# A helical minibinder against a halobacterial universal stress protein

The binder covers a mostly helical surface of a universal stress protein from Halobacteria, where nonpolar side chains lie among charged ones, next to a short glycine-containing loop. Structures and outcomes here are all predictions, with no affinity measurements behind them.

Target sequence: MDRGLVTLAGTETGAALLKEAAEHARGANADLVLLSTFTREEADHDLEVLNRIETSEHGQFGELMSTELAEEVGEQIARSVLSAYDVEYTVVGAITDHRIGRRIIDEAERRDCDHVFLLGKPHSRIENLGEAARRVVRHFDGFTTIGRERNPERHFARLRGTGSDYEVVIND

Starting binder, 82 residues: SKKEKEYYYEFFKEMLRKMFPLLKEAFKEAKEKGMSKEEFYDELDERVDEVFDEFAGGHGEEILKVIKRLLYRVAVFLIAAN

Here is the predicted structure of the unmutated complex.
């Protein structure tokens, strides 16, 4: 591994995935790209609350602000976790939608990543990993590590540590 | 008003600059005192409320909720890493 892309999920399994990626990067003397995401719903709500400017000139500005907040959160996560690993990283903020799998592949390719780390759909069987994970496995020319969320009801606001909740899938 | 909306945006940025150091300080103290995860979240919540009330005078509850969501997302990783 020379450069890994890691999706940041706000769950205990997501934190374990980032630590796993950091251990791989340290052992390989590699760096990481951290993809920090807000959902479309989160971004829309945040912008409604934070920037209710009635002028039309701010339409595009609102979306850019949401990606900047996602980057700041990702940077704070990186400083909290990666400082112990002495691993170089870059943070990318993004808004997720039904095309997040394509976005992951595009960001990984743009930055010459040879490994992607992401979570699969909660409680999914291997054959039903979720849209993003399935697309990455099919179309990304590199290694893919997929963690599995153990608590499907609350992905972001709850931590559940019951042991290892992720598995490694070698990209065919 | 338009000016009030611009004020909230700049206000949010100032609050965010204060809140991440607050999170890190609160976590360090919680770890030193052997707090449970639940005790830490309760303590963090109280400190965030206090700083927000001091700065905003208790207005903008929806802004506070956005700030807390961002802080708690980072806190998940901070706890798991330590």

The binder meets this surface with helices 1 and 3. Each design is made from the best so far, called the parent, and compared with it. Residues belong to the binder unless marked as the target's.

## 1. V76T

V76T ranks lower than the starting binder. On helix 3, both valine and threonine rest against target T11, and I63 newly reaches target V49. Threonine is about the same size but trades a methyl for a hydroxyl, so the result suggests a preference for nonpolar character here.

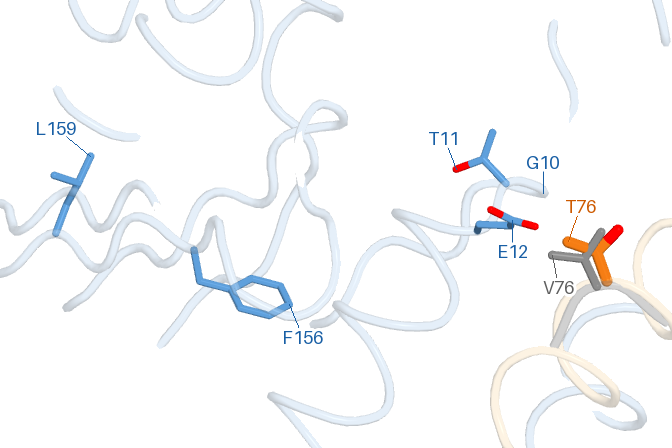
V76T beside target G10, T11 and E12, with the old side chain gray, the new one orange and target residues blue. Throughout, dashed lines are the polar contacts of just the one model drawn; only those that persist from model to model count as bonds in the text.

## 2. V66F + A81L

V66F + A81L is predicted to be very damaging. In helix 3, V66 lies against target D46 and V49; phenylalanine keeps D46 but exchanges V49 for L50 and L69. L81 adds target A15 and K19 to alanine's contact with V81.

The binder moves, and R17 gains a salt bridge to target E72. However, F12 loses target L69, F77 loses target V81, and K24 loses its hydrogen bond to target Q76. Extra bulk probably displaces the helix, though either swap could be responsible.

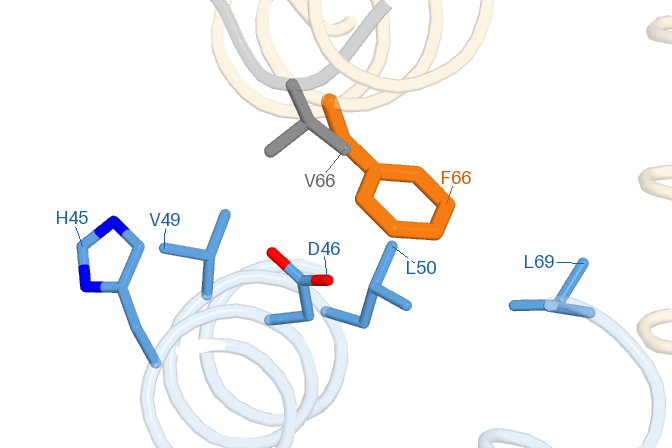
V66F with target H45, D46, V49, L50 and L69.

## 3. E62L + R73L

With E62L + R73L, the modelled interaction gets weaker. Both swaps remove a charge from helix 3. L62 touches target V49, R52 and I53 but cannot keep glutamate's salt bridge to R52. R73 hydrogen-bonds to the target's T37 backbone, pairs with its E42 and lies along its F38 and V73; leucine retains only F38.

The binder settles differently, making new contacts elsewhere while V76, A80 and A81 lose theirs. Nonpolar contact seems a poor substitute for these polar links, although the two swaps are not separated.

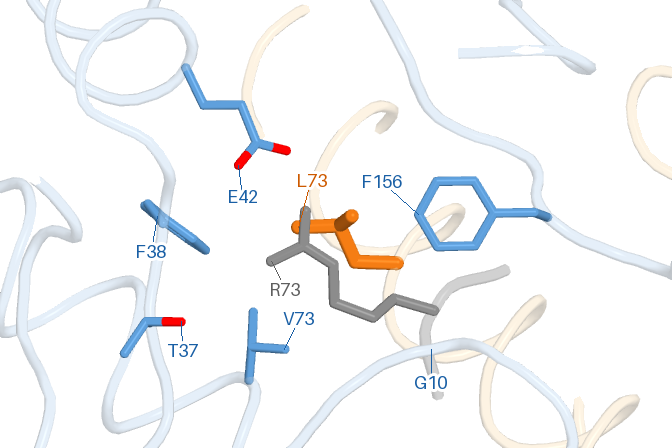
R73L with target T37, F38, E42 and V73.

## 4. K5Q + E6G

K5Q + E6G is predicted to be tolerated, ranking about level with the parent. Near the start of helix 1, K5 leans on target I53, whereas glutamine meets target G59. Position 6 has no lasting target contact before or after. This edge of the interface appears adaptable, even to glycine, which usually destabilizes helices.

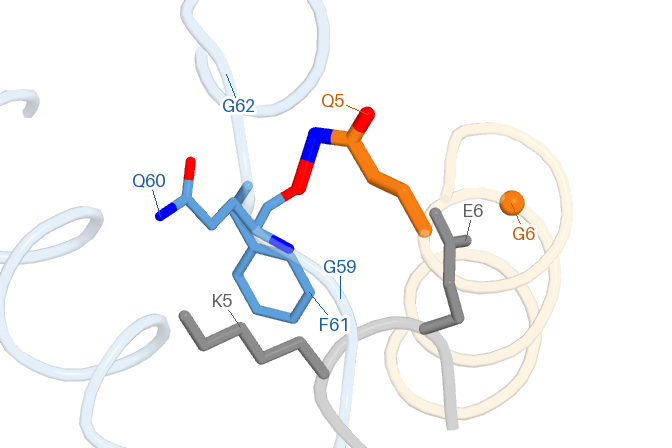
K5Q + E6G near target G59, Q60 and F61, with the old binder superimposed on the new pose.

## 5. F12L + F77T

F12L + F77T is less likely to bind, by the model. On helix 1, leucine keeps F12's contact with target L69 but not L50. On helix 3, F77 fills a pocket lined by target L8, A9, G10, G14, A15, L18, I77 and V81; threonine reaches only I77.

R73 and A80 find new neighbors but lose their hydrogen bonds to the target. Emptying the pocket is a plausible cause, though both rings are removed together.

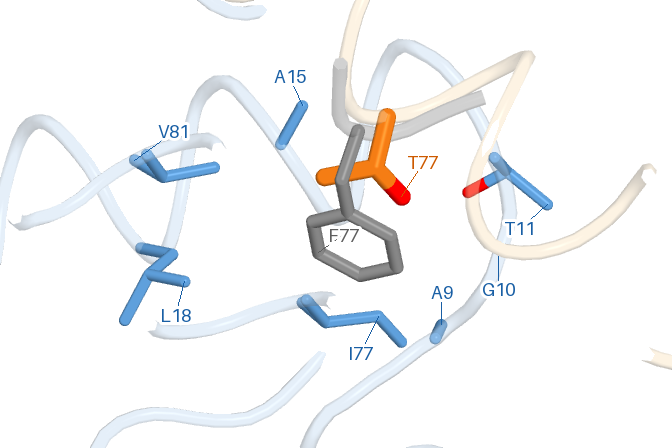
F77T with target A9, G10, A15, L18, I77 and V81.

## 6. E62S + V66T

E62S + V66T is inferior by the score. S62 stays against target V49 but gives up the salt bridge to target R52. Where V66 sits firmly on target D46 and V49, threonine only grazes them and H45. New contacts from Y41 and Y72 to target L159 do not compensate. Small polar side chains probably leave this stretch of helix 3 loosely seated.

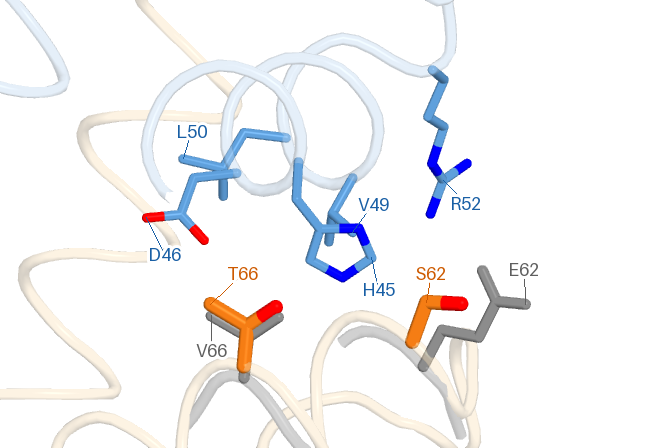
E62S + V66T with target H45, D46, V49 and R52.

## 7. E6Q

E6Q leaves the ranking essentially unchanged. Neither side chain holds a contact with the target, so removing this helix 1 charge has little to disturb, in agreement with design 4. The starting binder remains the parent.

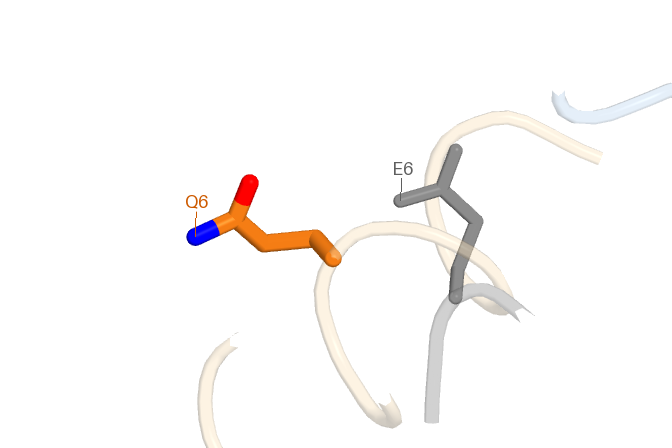
E6Q, with the old binder superimposed on the new pose and no target residue close enough to draw.

## 8. P21E

P21E ranks higher and becomes the parent. Neither proline nor glutamate makes a persistent target contact in this comparison, so the contacts do not explain the gain. Proline lacks the backbone NH needed for helical hydrogen bonding, and replacing it may make helix 1 more regular.

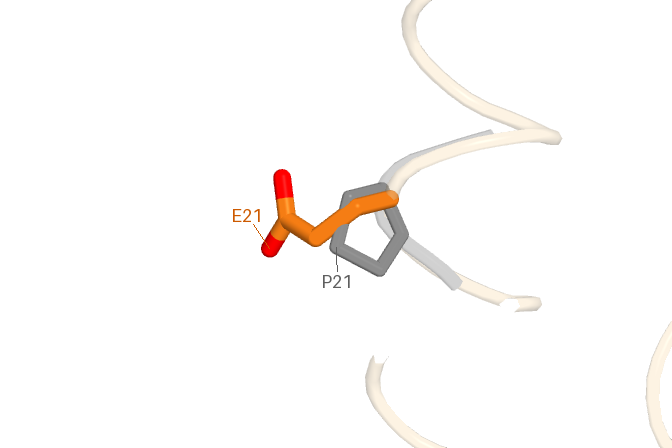
P21E, with no target residue close enough to draw.

## 9. I63F

I63F is predicted to be damaging relative to the new parent. I63, on helix 3, just brushes target V49. Phenylalanine reaches target L50 and I53, and F77 picks up target G10. The added contact does not account for a loss; perhaps the ring fits awkwardly between the helices.

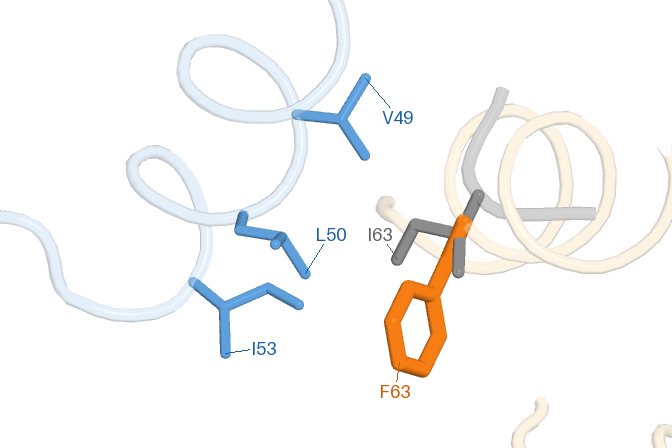
I63F with target V49, L50 and I53.

## 10. L16S + L78I

L16S + L78I ranks far lower. L16, on helix 1, makes only glancing contact with target L69, and serine loses it. On helix 3, position 78 touches target S80 either way. Farther off, K5 leaves target F61 and Y9 loses its hydrogen bond to target E68.

The local changes seem small for such a drop. Serine may weaken the binder's core, or branched isoleucine may suit the helix less well than leucine.

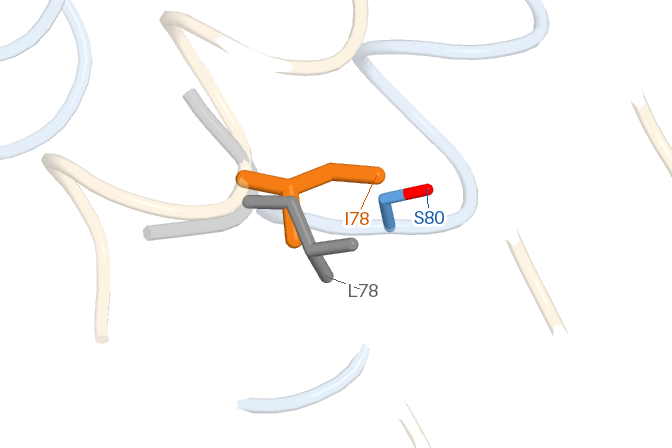
L78I beside target S80.

## 11. Y8R + A80K

Y8R + A80K scores about the same as the parent. On helix 1, Y8 rests on target I53, while arginine forms a salt bridge with target E57. Near the end of helix 3, K80 keeps the backbone hydrogen bond to target K19 and adds contact with target A15 and A16. Meanwhile K5 loses target F61, and E62 loses its salt bridge to target R52. Gains and losses may cancel, and the parent stays.

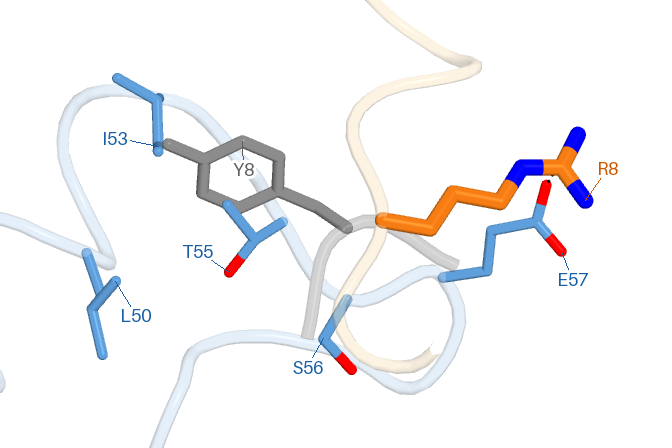
Y8R with target I53, T55, S56 and E57.

## 12. K13M + F77Y

K13M + F77Y is about as likely to bind as the parent, by the model. K13 has no regular target partner, whereas methionine reaches from helix 1 to target L69 and E72. Y77 keeps target G14, A15, I77 and V81 but loses A9 and L18. R17 pairs with target E72, and A80 loses its hydrogen bond. The pocket seems to accept another aromatic ring, though methionine could be masking a cost.

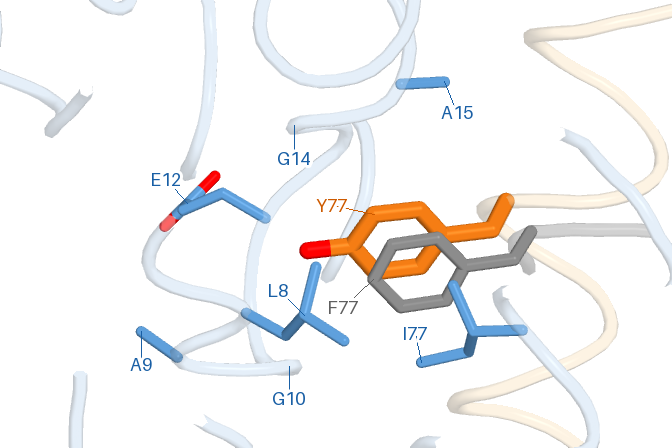
F77Y with target A9, G14, A15 and I77.

## 13. L16F

L16F makes the modelled interaction much weaker. The ring makes fuller contact with target L69 than leucine does, and H59 gains target I53, so these contacts do not explain the decline. Taken with design 10, this suggests that position 16 needs leucine's size and shape, perhaps to hold the binder's own helices in place.

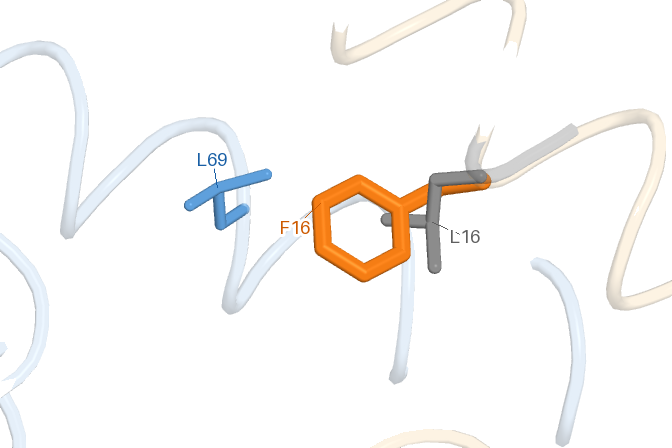
L16F beside target L69.

## 14. V74S + V76M

V74S + V76M is far inferior by the score. On helix 3, V74 sits against target Q76, while serine only skims target Q76, I77 and S80. M76 keeps target T11 and adds G10. R17, F20 and F77 gain contacts, but R73 loses target V73 and K5 loses target F61. Both positions may need compact nonpolar side chains to seat the helix; their separate contributions are unknown.

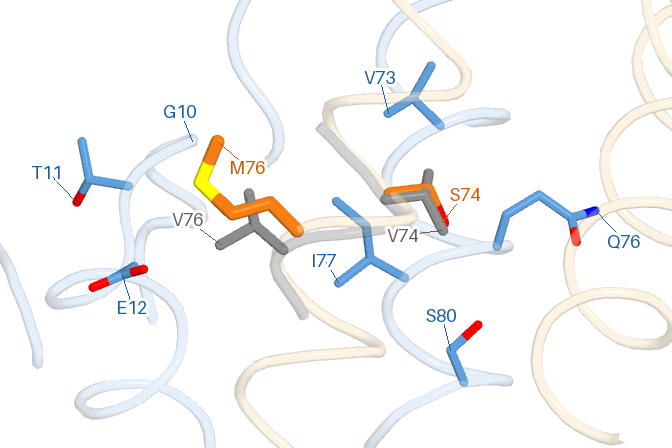
V74S + V76M with target G10, T11, Q76, I77 and S80.

## 15. Y9R

Y9R is predicted to be neutral. From helix 1, tyrosine lies against target M65 and E68, hydrogen-bonding to the backbone of the first and to the second. Arginine touches target F61 and M65 and forms a salt bridge with target E68, while K5 loses F61. Its long stem and polar tip appear to do much the same job.

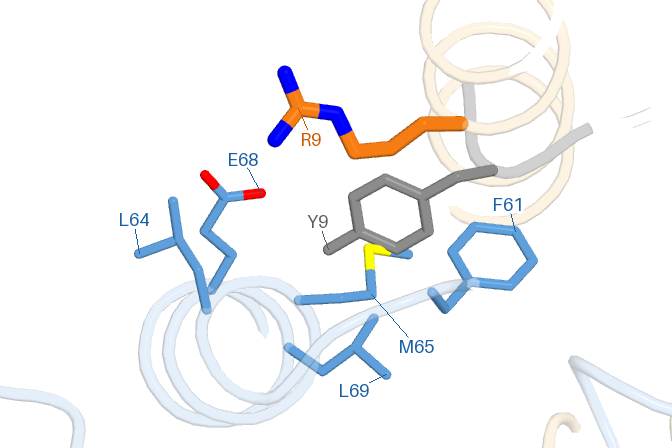
Y9R with target F61, M65 and E68.

## 16. E4Y + A80S

E4Y + A80S ranks about level with the parent. E4, in the N-terminal loop, lies near the like charge of target E54; tyrosine removes that pairing without finding a partner. S80 lacks the backbone hydrogen bond to target K19 and only lightly touches target E12, A15 and K19. The salt bridge from E62 to target R52 also goes. Any relief from repulsion is apparently small or offset.

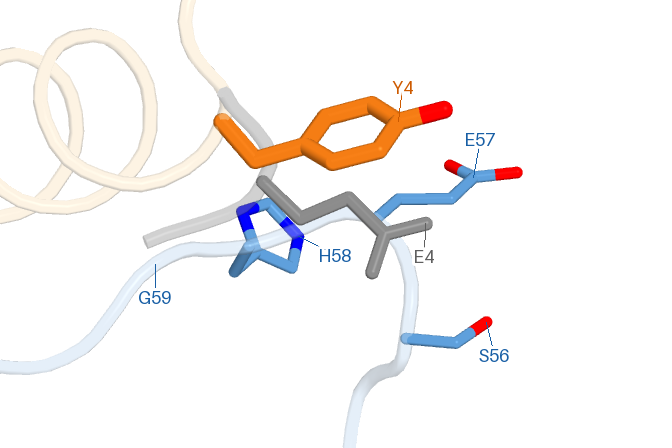
E4Y near target S56, E57 and H58, with the old binder superimposed on the new pose.

## 17. E4S + K24F

E4S + K24F is predicted to be advantageous and becomes the parent. Serine removes the like charge near target E54 and brushes target T55, S56 and E57. K2 now rests on target E54 and T55, and K3 forms a backbone-to-backbone hydrogen bond with target S56. On helix 1, F24 trades lysine's hydrogen bond to target Q76 for contact with target R79 and S80.

A small residue may let the N-terminus approach the target loop, while the ring may cover arginine's nonpolar stem. Neither swap can be credited alone.

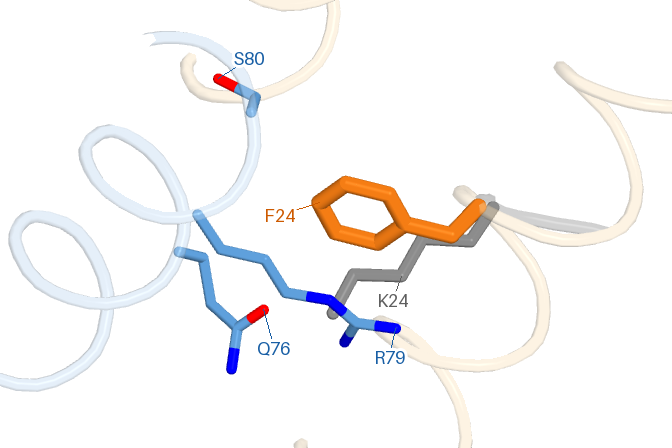
K24F with target Q76, R79 and S80.

## The final design

Design 17 is the best overall. It carries E4S + P21E + K24F and ranks far higher than the start, with a confidently predicted interface. In this complex E21 forms a salt bridge with target R79, a contact not seen when the swap first appears.

Final sequence: SKKSKEYYYEFFKEMLRKMFELLFEAFKEAKEKGMSKEEFYDELDERVDEVFDEFAGGHGEEILKVIKRLLYRVAVFLIAAN

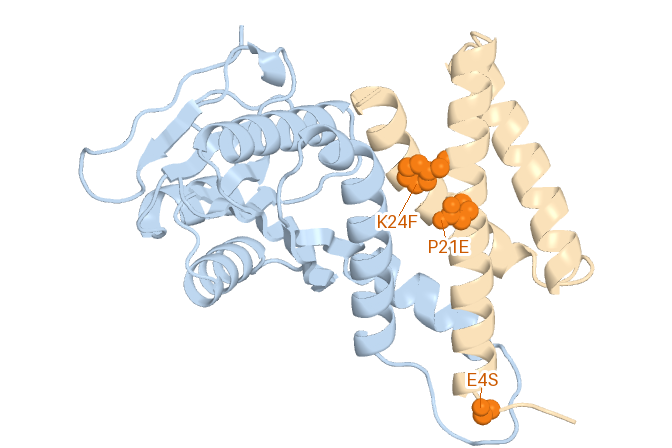
The final complex, with the target pale blue, the binder pale orange and side chains that differ from the start as orange spheres.

## What this target wants

The predictions favor a closely fitted helix 3. An aromatic residue at 77 fills the pocket around target A15, L18, I77 and V81. Compact valines suit 66, 74 and 76, and L70 covers target F38 and V73. R69 and R73 complement the acidic patch at target E42 and D46. E62 pairs with target R52, although that bridge can lapse without a net cost. Much of this evidence comes from paired swaps.

On helix 1, the model favors keeping F12 against target L50 and L69, leucine at 16, and a long side chain with a hydrogen-bonding tip at 9, facing target E68. It prefers glutamate to proline at 21, and favors S4 beside the target's loop together with F24 beside its R79 and S80. Positions 5, 6, 8 and 80 look permissive.

The predictions argue against phenylalanine at 16 or 63, added bulk at 66 and 81 together, leucines replacing both E62 and R73, and small polar residues in place of the nonpolar ones that seat the helices.